Q: A tryptophan sits among valines and tyrosines on the strands of this site. What protein is it part of, and what is the binder?

A: The target is a membrane-binding protein from Flavobacterium, possibly just one domain, and the binder is an antibody Fv. All structures and outcomes here are computed predictions, not measurements.

Q: These are the sequences, then.

Target: MKKYIMIAAVLISSVVMAQNKQPKLEAVGDMVKVTYLHDNGQVQQQGYYKNGKLEGQWVSFDDKGNKVAVAEYNNGQKVGTWLHWNEAAISQVSYSNNRIASVRNIKKDNLVNVD

Starting design: VH: QVQLVQSGAEVKKPGSSVKVSCKASGGTLSGYRVSWVRQAPGQGLEWMGWIFPVAGNTNYAQKFQGRVIITADESSNTAYMELNSLKSEDTAVYYCAKARVGDPGDIFGQNGGPFDIWGQGTMVTVSS VL: DIVLTQTPLSLPVSLGDQASISCRSSQSLVDEFGFNGLHWYLQKPGQSPKLLIYKASNRFSGVPDRFSGSGSGTDFTLKISRVEAEDLGVYFCSQAYDEDSITFGAGTKLELK

Here is the predicted structure of the unmutated complex.
Amino acid sequence: MKKYIMIAAVLISSVVMAQNKQPKLEAVGDMVKVTYLHDNGQVQQQGYYKNGKLEGQWVSFDDKGNKVAVAEYNNGQKVGTWLHWNEAAISQVSYSNNRIASVRNIKKDNLVNVD
Amino acid sequence: QVQLVQSGAEVKKPGSSVKVSCKASGGTLSGYRVSWVRQAPGQGLEWMGWIFPVAGNTNYAQKFQGRVIITADESSNTAYMELNSLKSEDTAVYYCAKARVGDPGDIFGQNGGPFDIWGQGTMVTVSS
Amino acid sequence: DIVLTQTPLSLPVSLGDQASISCRSSQSLVDEFGFNGLHWYLQKPGQSPKLLIYKASNRFSGVPDRFSGSGSGTDFTLKISRVEAEDLGVYFCSQAYDEDSITFGAGTKLELK
């Protein structure tokens, strides 16, 4: 017990314990991939940082593993087409460097029927 | 459970600087935005700025731009707020607060609140 | 900056009363995805603020179900169905809709008559 407590206190250093208790960080080329977890261990959010800024695709999930949002960043700014799934619809928002270019809401029943 | 413990009360003279620390235990700060919020005696809450330690970026409220410096030290799991050129109007309790990782639709790095964990506060008194 | 106006500023109650606190925003807090960036905090005497309600209507972990939040856009309400002694203090609404300029309402002091 005492040895385990002392070892655990030593292993609570920011390097070792931070990786085990933190969002998961992975080097991917010149970017860092970050994965956040729900309390139940399912992925909550995942995306990339480049030079300390939001970069590329970011995706979020509910605690059942369903995708609920897709985002895109370039150099920390909102770009591209963003999607959000709610109970009845998909919200689609297009950005040009943080500026909203268009907004569209597509009911899920209509999306299935139109396809 | 994450807890935020701040440095002790300070008494400062006008024109000087103060640096308040905010140490986390039971988890790390590096994956979360940390904000500083102050409250003058008998007054409401005033947001000063945030740091996102893993990315190293900061954002300051316009009122404090040029006077506030927010930093973080990952090795000690501690955030700091330094306020320069102190005036009597800066007499307040200073809080650090951790932003909650957002619900679906809240993308990490774009969510400045809500604040789910607060430090106990640090009283800074500026008097001549 | 987004201005949040709370009413009333002082709310005297008896224990067991129902209480209602209003927060009005100078602009809509509904984002492009339908979320409201409005949050409620309670600051008990001598304590730090504590999160009660986030995104207008979601109770934070450990918050009793006698607390509820409602509203959308510019008008928001916090309700307490039966006030208990531990509920006394100052209630703040806050917006993080503009994460570059986070603001708070002036506060509503819930106090005994």

How are the chains told apart?

A: H: and L: mark the binder's heavy and light chains, and unprefixed residues are the target's. Numbering runs sequentially along each chain, not by an antibody scheme.

Q: Would isoleucine in place of H:Gly102 hurt the binder's grip?

A: No, predicted binding holds about steady. Neither version settles into a reliable pose, so this CDR-H3 mutation has no contacts to interpret. The start remains the working design.

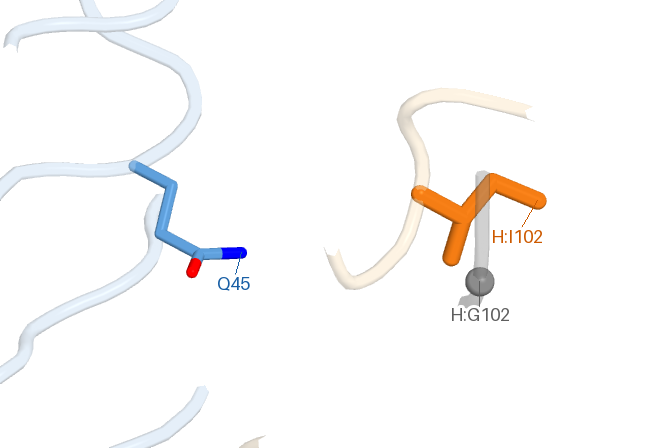
Isoleucine in place of H:Gly102 near Gln45, with the old side chain gray, the new one orange and target residues blue. Each close-up shows one of several predicted models, with close polar atoms joined by dashes; the description keeps to bonds found in a majority of the models.

Q: Rank isoleucine in place of L:Glu32 against the working design. Which binds more strongly?

A: The working design, by prediction. The mutation removes a charge from CDR-L1, but with both poses uncertain, contacts cannot explain the loss.

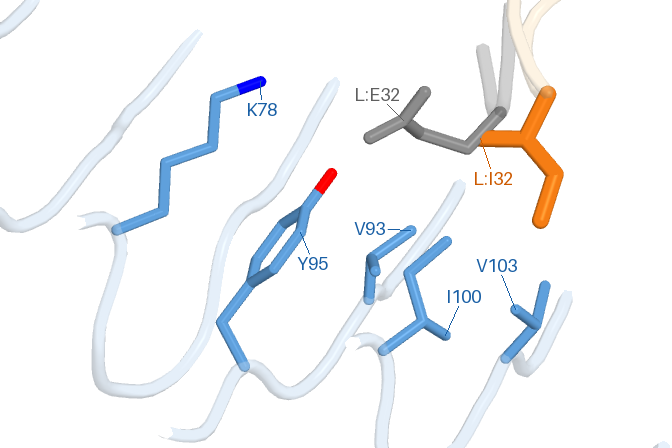
Isoleucine in place of L:Glu32, with Val93, Tyr95 and Ile100.

Q: Does the variant with alanine in place of H:Gly31 bind less or more avidly?

A: More avidly, as modelled, and a credible pose emerges. In CDR-H1, the alanine rests against Pro23 and Tyr36, and its backbone hydrogen-bonds to Tyr36. The methyl group probably supplies a small nonpolar surface while steadying the loop. This becomes the working design.

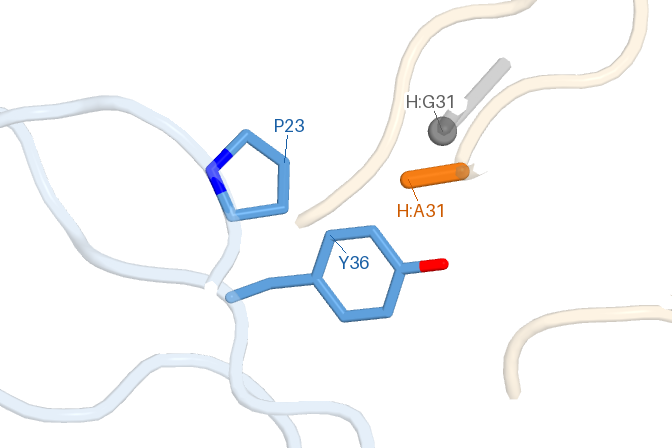
Alanine in place of H:Gly31, with Pro23 and Tyr36.

Q: Would phenylalanine in place of H:Ala55 loosen the grip?

A: No, it is predicted to tighten it. The CDR-H2 alanine meets only Tyr49, whereas the ring spans Val32, Tyr49 and Gly52, plausibly burying more nonpolar surface. H:Val54 leaves Tyr49, but H:Tyr32 gains Tyr36, L:Glu32 reaches Tyr95, and the H:Thr28 backbone hydrogen-bonds to Gln22. The mutation is carried forward.

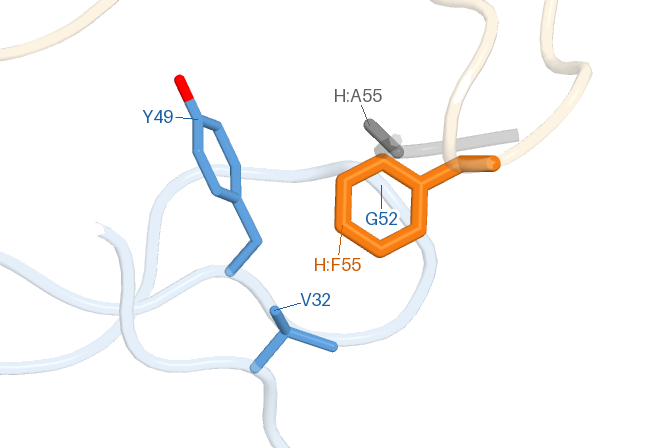
Phenylalanine in place of H:Ala55, with Val32, Tyr49 and Gly52, the old binder laid onto the new pose.

Q: How does leucine in place of H:Tyr32, with alanine in place of H:Gly102, rank?

A: The working design is predicted to bind far more strongly. Tyrosine covers Pro23 and Tyr36, while leucine keeps only Pro23. H:Ala102 preserves the backbone hydrogen bonds to Gln44 and Gln45, and CDR-H3 even adds contacts with Val70 and Trp82. The lost aromatic pairing is a plausible cause, but neither mutation is tested alone.

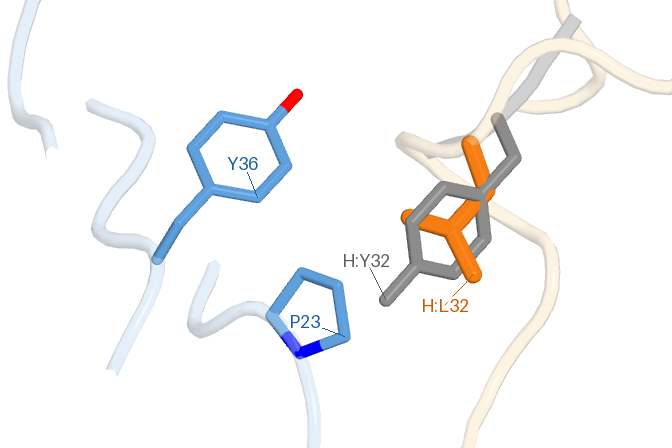
Leucine in place of H:Tyr32, with Pro23 and Tyr36.

Q: With serine in place of H:Phe55, is binding less or more avid?

A: Much less avid, the prediction says. Serine retains Gly52 but gives up Val32 and Tyr49. A short polar side chain seems a poor cover for this hydrophobic patch, so phenylalanine stays.

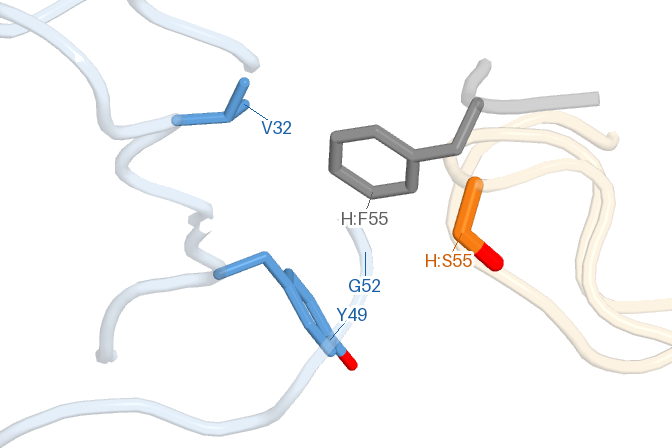
Serine in place of H:Phe55, with Val32, Tyr49 and Gly52.

Q: Would asparagine in place of H:Gly27 hurt?

A: No, binding is expected to stay about level. Asparagine leans on Gln22, which glycine only grazes, but H:Thr28 loses its backbone hydrogen bond to that same residue. The two may cancel, and glycine stays.

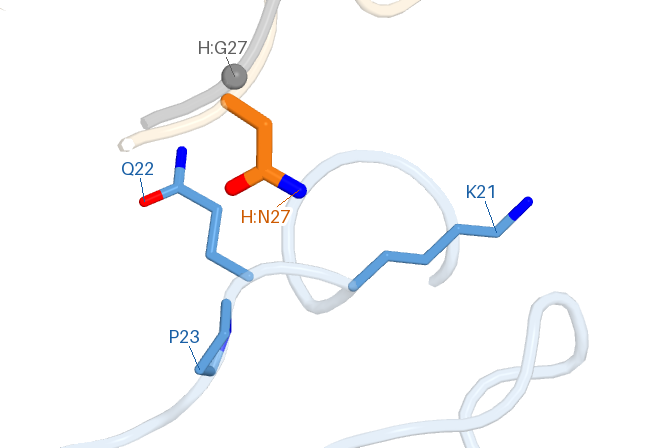
Asparagine in place of H:Gly27, with Lys21, Gln22 and Pro23.

Q: Rank alanine in place of H:Phe55, plus isoleucine in place of H:Pro104.

A: The working design has the stronger predicted binding. Alanine loses Val32, and isoleucine trades the proline's Val68 contact for His84. H:Ala31 and H:Tyr32 stop packing against Tyr36, although nearby backbone gains hydrogen bonds to Gln22 and H:Val54 regains Tyr49. The loss fits the earlier preference for H:Phe55, but the isoleucine's share is unknown.

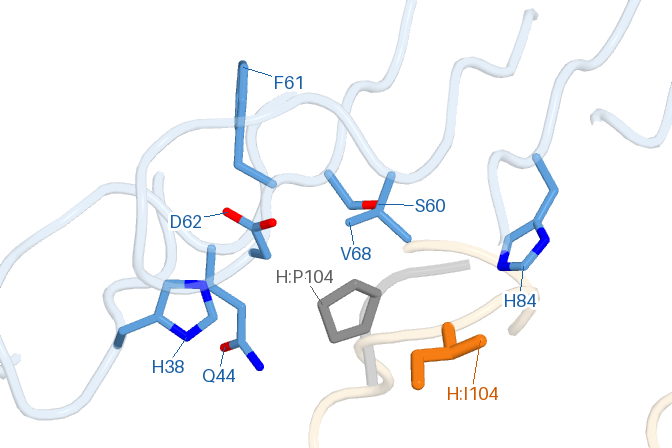
Isoleucine in place of H:Pro104, with Val68 and His84 among the surrounding residues.

Q: Does histidine in place of L:Phe35 bind less or more avidly?

A: Less avidly, as computed. The CDR-L1 phenylalanine lies against His84, which the smaller, more polar ring scarcely reaches. H:Phe108 also loses Ala69, hinting that L:Phe35 helps position CDR-H3.

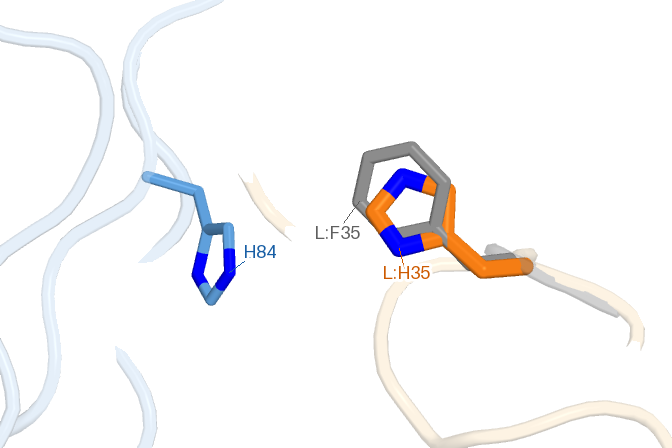
Histidine in place of L:Phe35, with His84.

Q: Would asparagine in place of L:Phe35 hurt the grip?

A: Yes, it is predicted to weaken binding. Asparagine makes no lasting contact with the target. Both replacements suggest that His84 is better met by a large nonpolar ring, which the working design keeps.

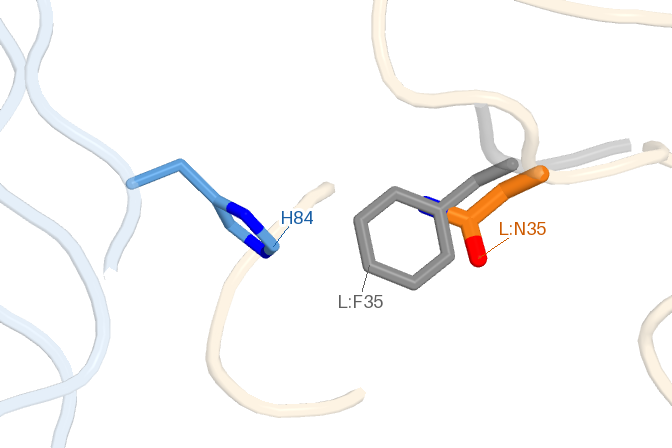
Asparagine in place of L:Phe35, with His84.

Q: Where does phenylalanine in place of H:Pro104, with threonine in place of H:Gly109, rank?

A: It looks equivalent to the working design in the predictions. The ring gives up Val68 and merely brushes Asp63, while threonine, like glycine, only skims Gln45 and Tyr49. The added bulk apparently finds little to hold, and neither mutation is kept.

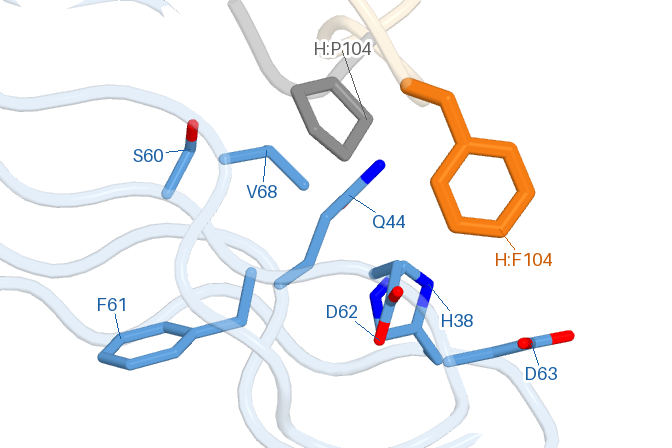
Phenylalanine in place of H:Pro104, with Asp63 and Val68 among the surrounding residues.

Q: Is binding less or more avid with leucine in place of H:Phe52 and phenylalanine in place of H:Val54?

A: More avid, as predicted. Leucine maintains the Tyr49 contact, and the new ring extends the valine's hold on Leu25 to Val32. H:Asn57 now settles against Gly52 and hydrogen-bonds to its backbone. CDR-H2 probably fits the hydrophobic patch better, though the credit belongs to the pair. Both enter the working design.

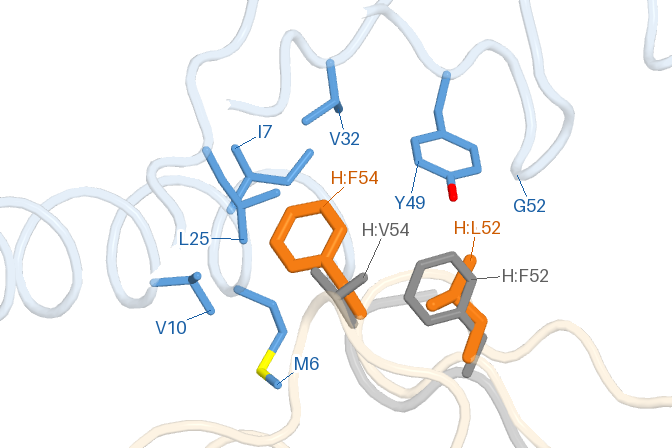
Phenylalanine in place of H:Val54 and leucine in place of H:Phe52, with Leu25, Val32, Tyr49 and Gly52.

Q: Would tryptophan in place of L:Glu32 hurt the grip?

A: Yes, predicted binding falls sharply. Tryptophan keeps the glutamate's contacts with Val93 and Ile100 and a hydrogen bond to Tyr95, adding Ser91, Gln92 and Val103. However, H:Ile107 loses Trp58, Val59 and Ala69, so the local gain may come at CDR-H3's expense. Since isoleucine also fares worse here, the glutamate's charge or flexibility may matter.

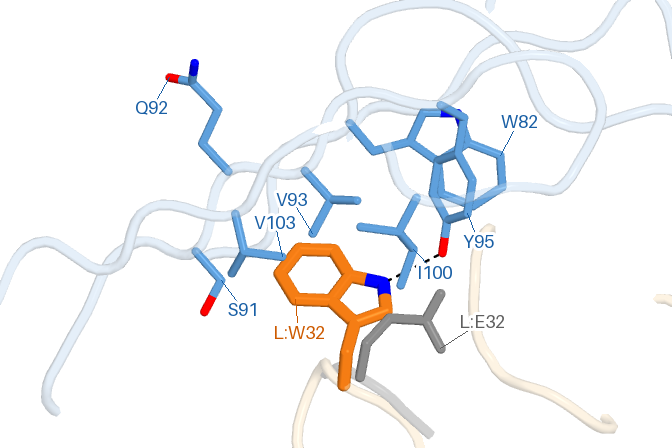
Tryptophan in place of L:Glu32, with Ser91, Gln92, Val93, Tyr95, Ile100 and Val103.

Q: Rank lysine in place of H:Ala31, together with serine in place of H:Asp106.

A: The working design is predicted to be far stronger, and the variant has no trustworthy pose. Alanine nestles against Pro23 and Tyr36, where a long, charged lysine may not fit, whereas the aspartate only grazes Gln45. That makes lysine the likelier cause, though the effects cannot be separated.

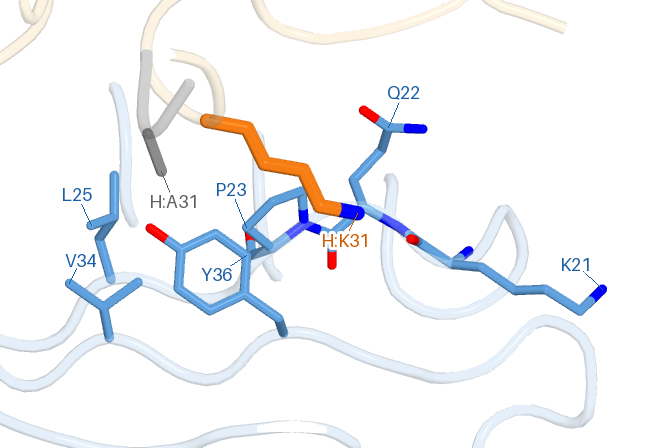
Lysine in place of H:Ala31, with Pro23 and Tyr36, the variant laid onto the earlier design's pose.

Q: Does leucine in place of H:Phe108 bind less or more avidly?

A: About equally avidly, as modelled, but the pose shifts. Phenylalanine contacts Ala69, Ala71, Trp82 and His84, with a backbone hydrogen bond to Lys78. Leucine instead covers Gln45, Trp58 to Ser60 and Ala69 to Ala71, its backbone bonding to Tyr73. That is H:Ile107's usual seat, and the isoleucine now reaches Trp82. One hydrophobic side chain seems to stand in for another. Phenylalanine stays.

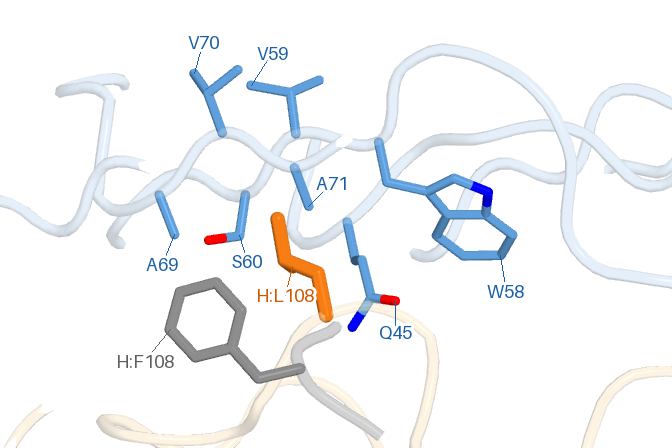
Leucine in place of H:Phe108, with Gln45, Trp58 to Ser60 and Ala69 to Ala71.

Q: Would arginine in place of H:Asn57, with alanine in place of H:Asp106, hurt?

A: Yes, weaker binding is expected. Arginine loses the hydrogen bond to Gly52 and hardly meets it or Lys53, whose like charge may repel it. Alanine brushes Trp82 rather than Gln45. H:Ile107 also loses Gln45, Trp58 and Val59, as H:Phe108 moves onto Trp58 to Ser60. Either mutation could be responsible, and neither is kept.

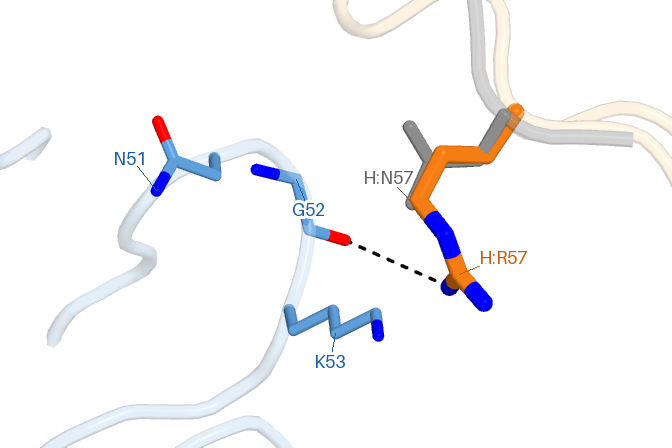
Arginine in place of H:Asn57, with Asn51, Gly52 and Lys53.

Q: Which design is best overall?

A: The one carrying H:Ala31, H:Leu52, H:Phe54 and H:Phe55. It is predicted to bind far better than the start, with a confidently modelled interface.

Final design: VH: QVQLVQSGAEVKKPGSSVKVSCKASGGTLSAYRVSWVRQAPGQGLEWMGWILPFFGNTNYAQKFQGRVIITADESSNTAYMELNSLKSEDTAVYYCAKARVGDPGDIFGQNGGPFDIWGQGTMVTVSS VL: DIVLTQTPLSLPVSLGDQASISCRSSQSLVDEFGFNGLHWYLQKPGQSPKLLIYKASNRFSGVPDRFSGSGSGTDFTLKISRVEAEDLGVYFCSQAYDEDSITFGAGTKLELK

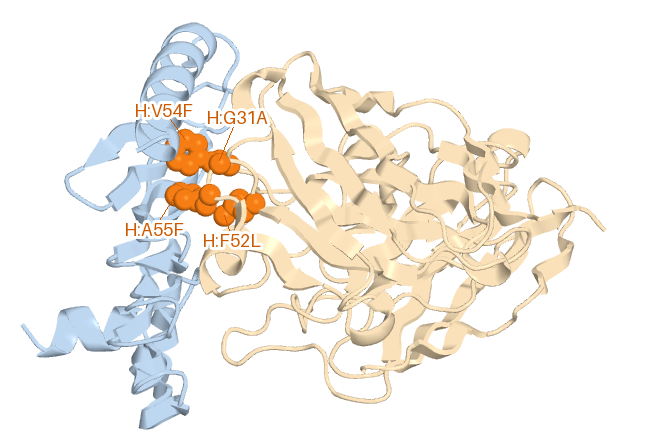
The final complex, with the target pale blue, the binder pale orange and side chains that differ from the start as orange spheres.

Q: What does this target want from a binder?

A: The predictions favor nonpolar cover across its strands. At Pro23 and Tyr36, that means small H:Ala31 beside aromatic H:Tyr32. Over Leu25, Val32 and Tyr49, it means bulky hydrophobic side chains, most clearly H:Phe55, alongside H:Leu52 and H:Phe54, with H:Asn57 bonding to the Gly52 backbone.

H:Ile107 and H:Phe108 cover the surface from Trp58 to Trp82, with leucine tolerated at H:108. L:Phe33 lies across Trp82, His84, Ser91 and Val93, though it is never varied. His84 also favors the ring of L:Phe35, and glutamate is the preferred residue tried at L:32, beside Tyr95.

The predictions argue against small residues at H:55, polar ones at L:35 and, more tentatively, a long charged one at H:31. They also discourage bulk that gains local contacts while unseating CDR-H3.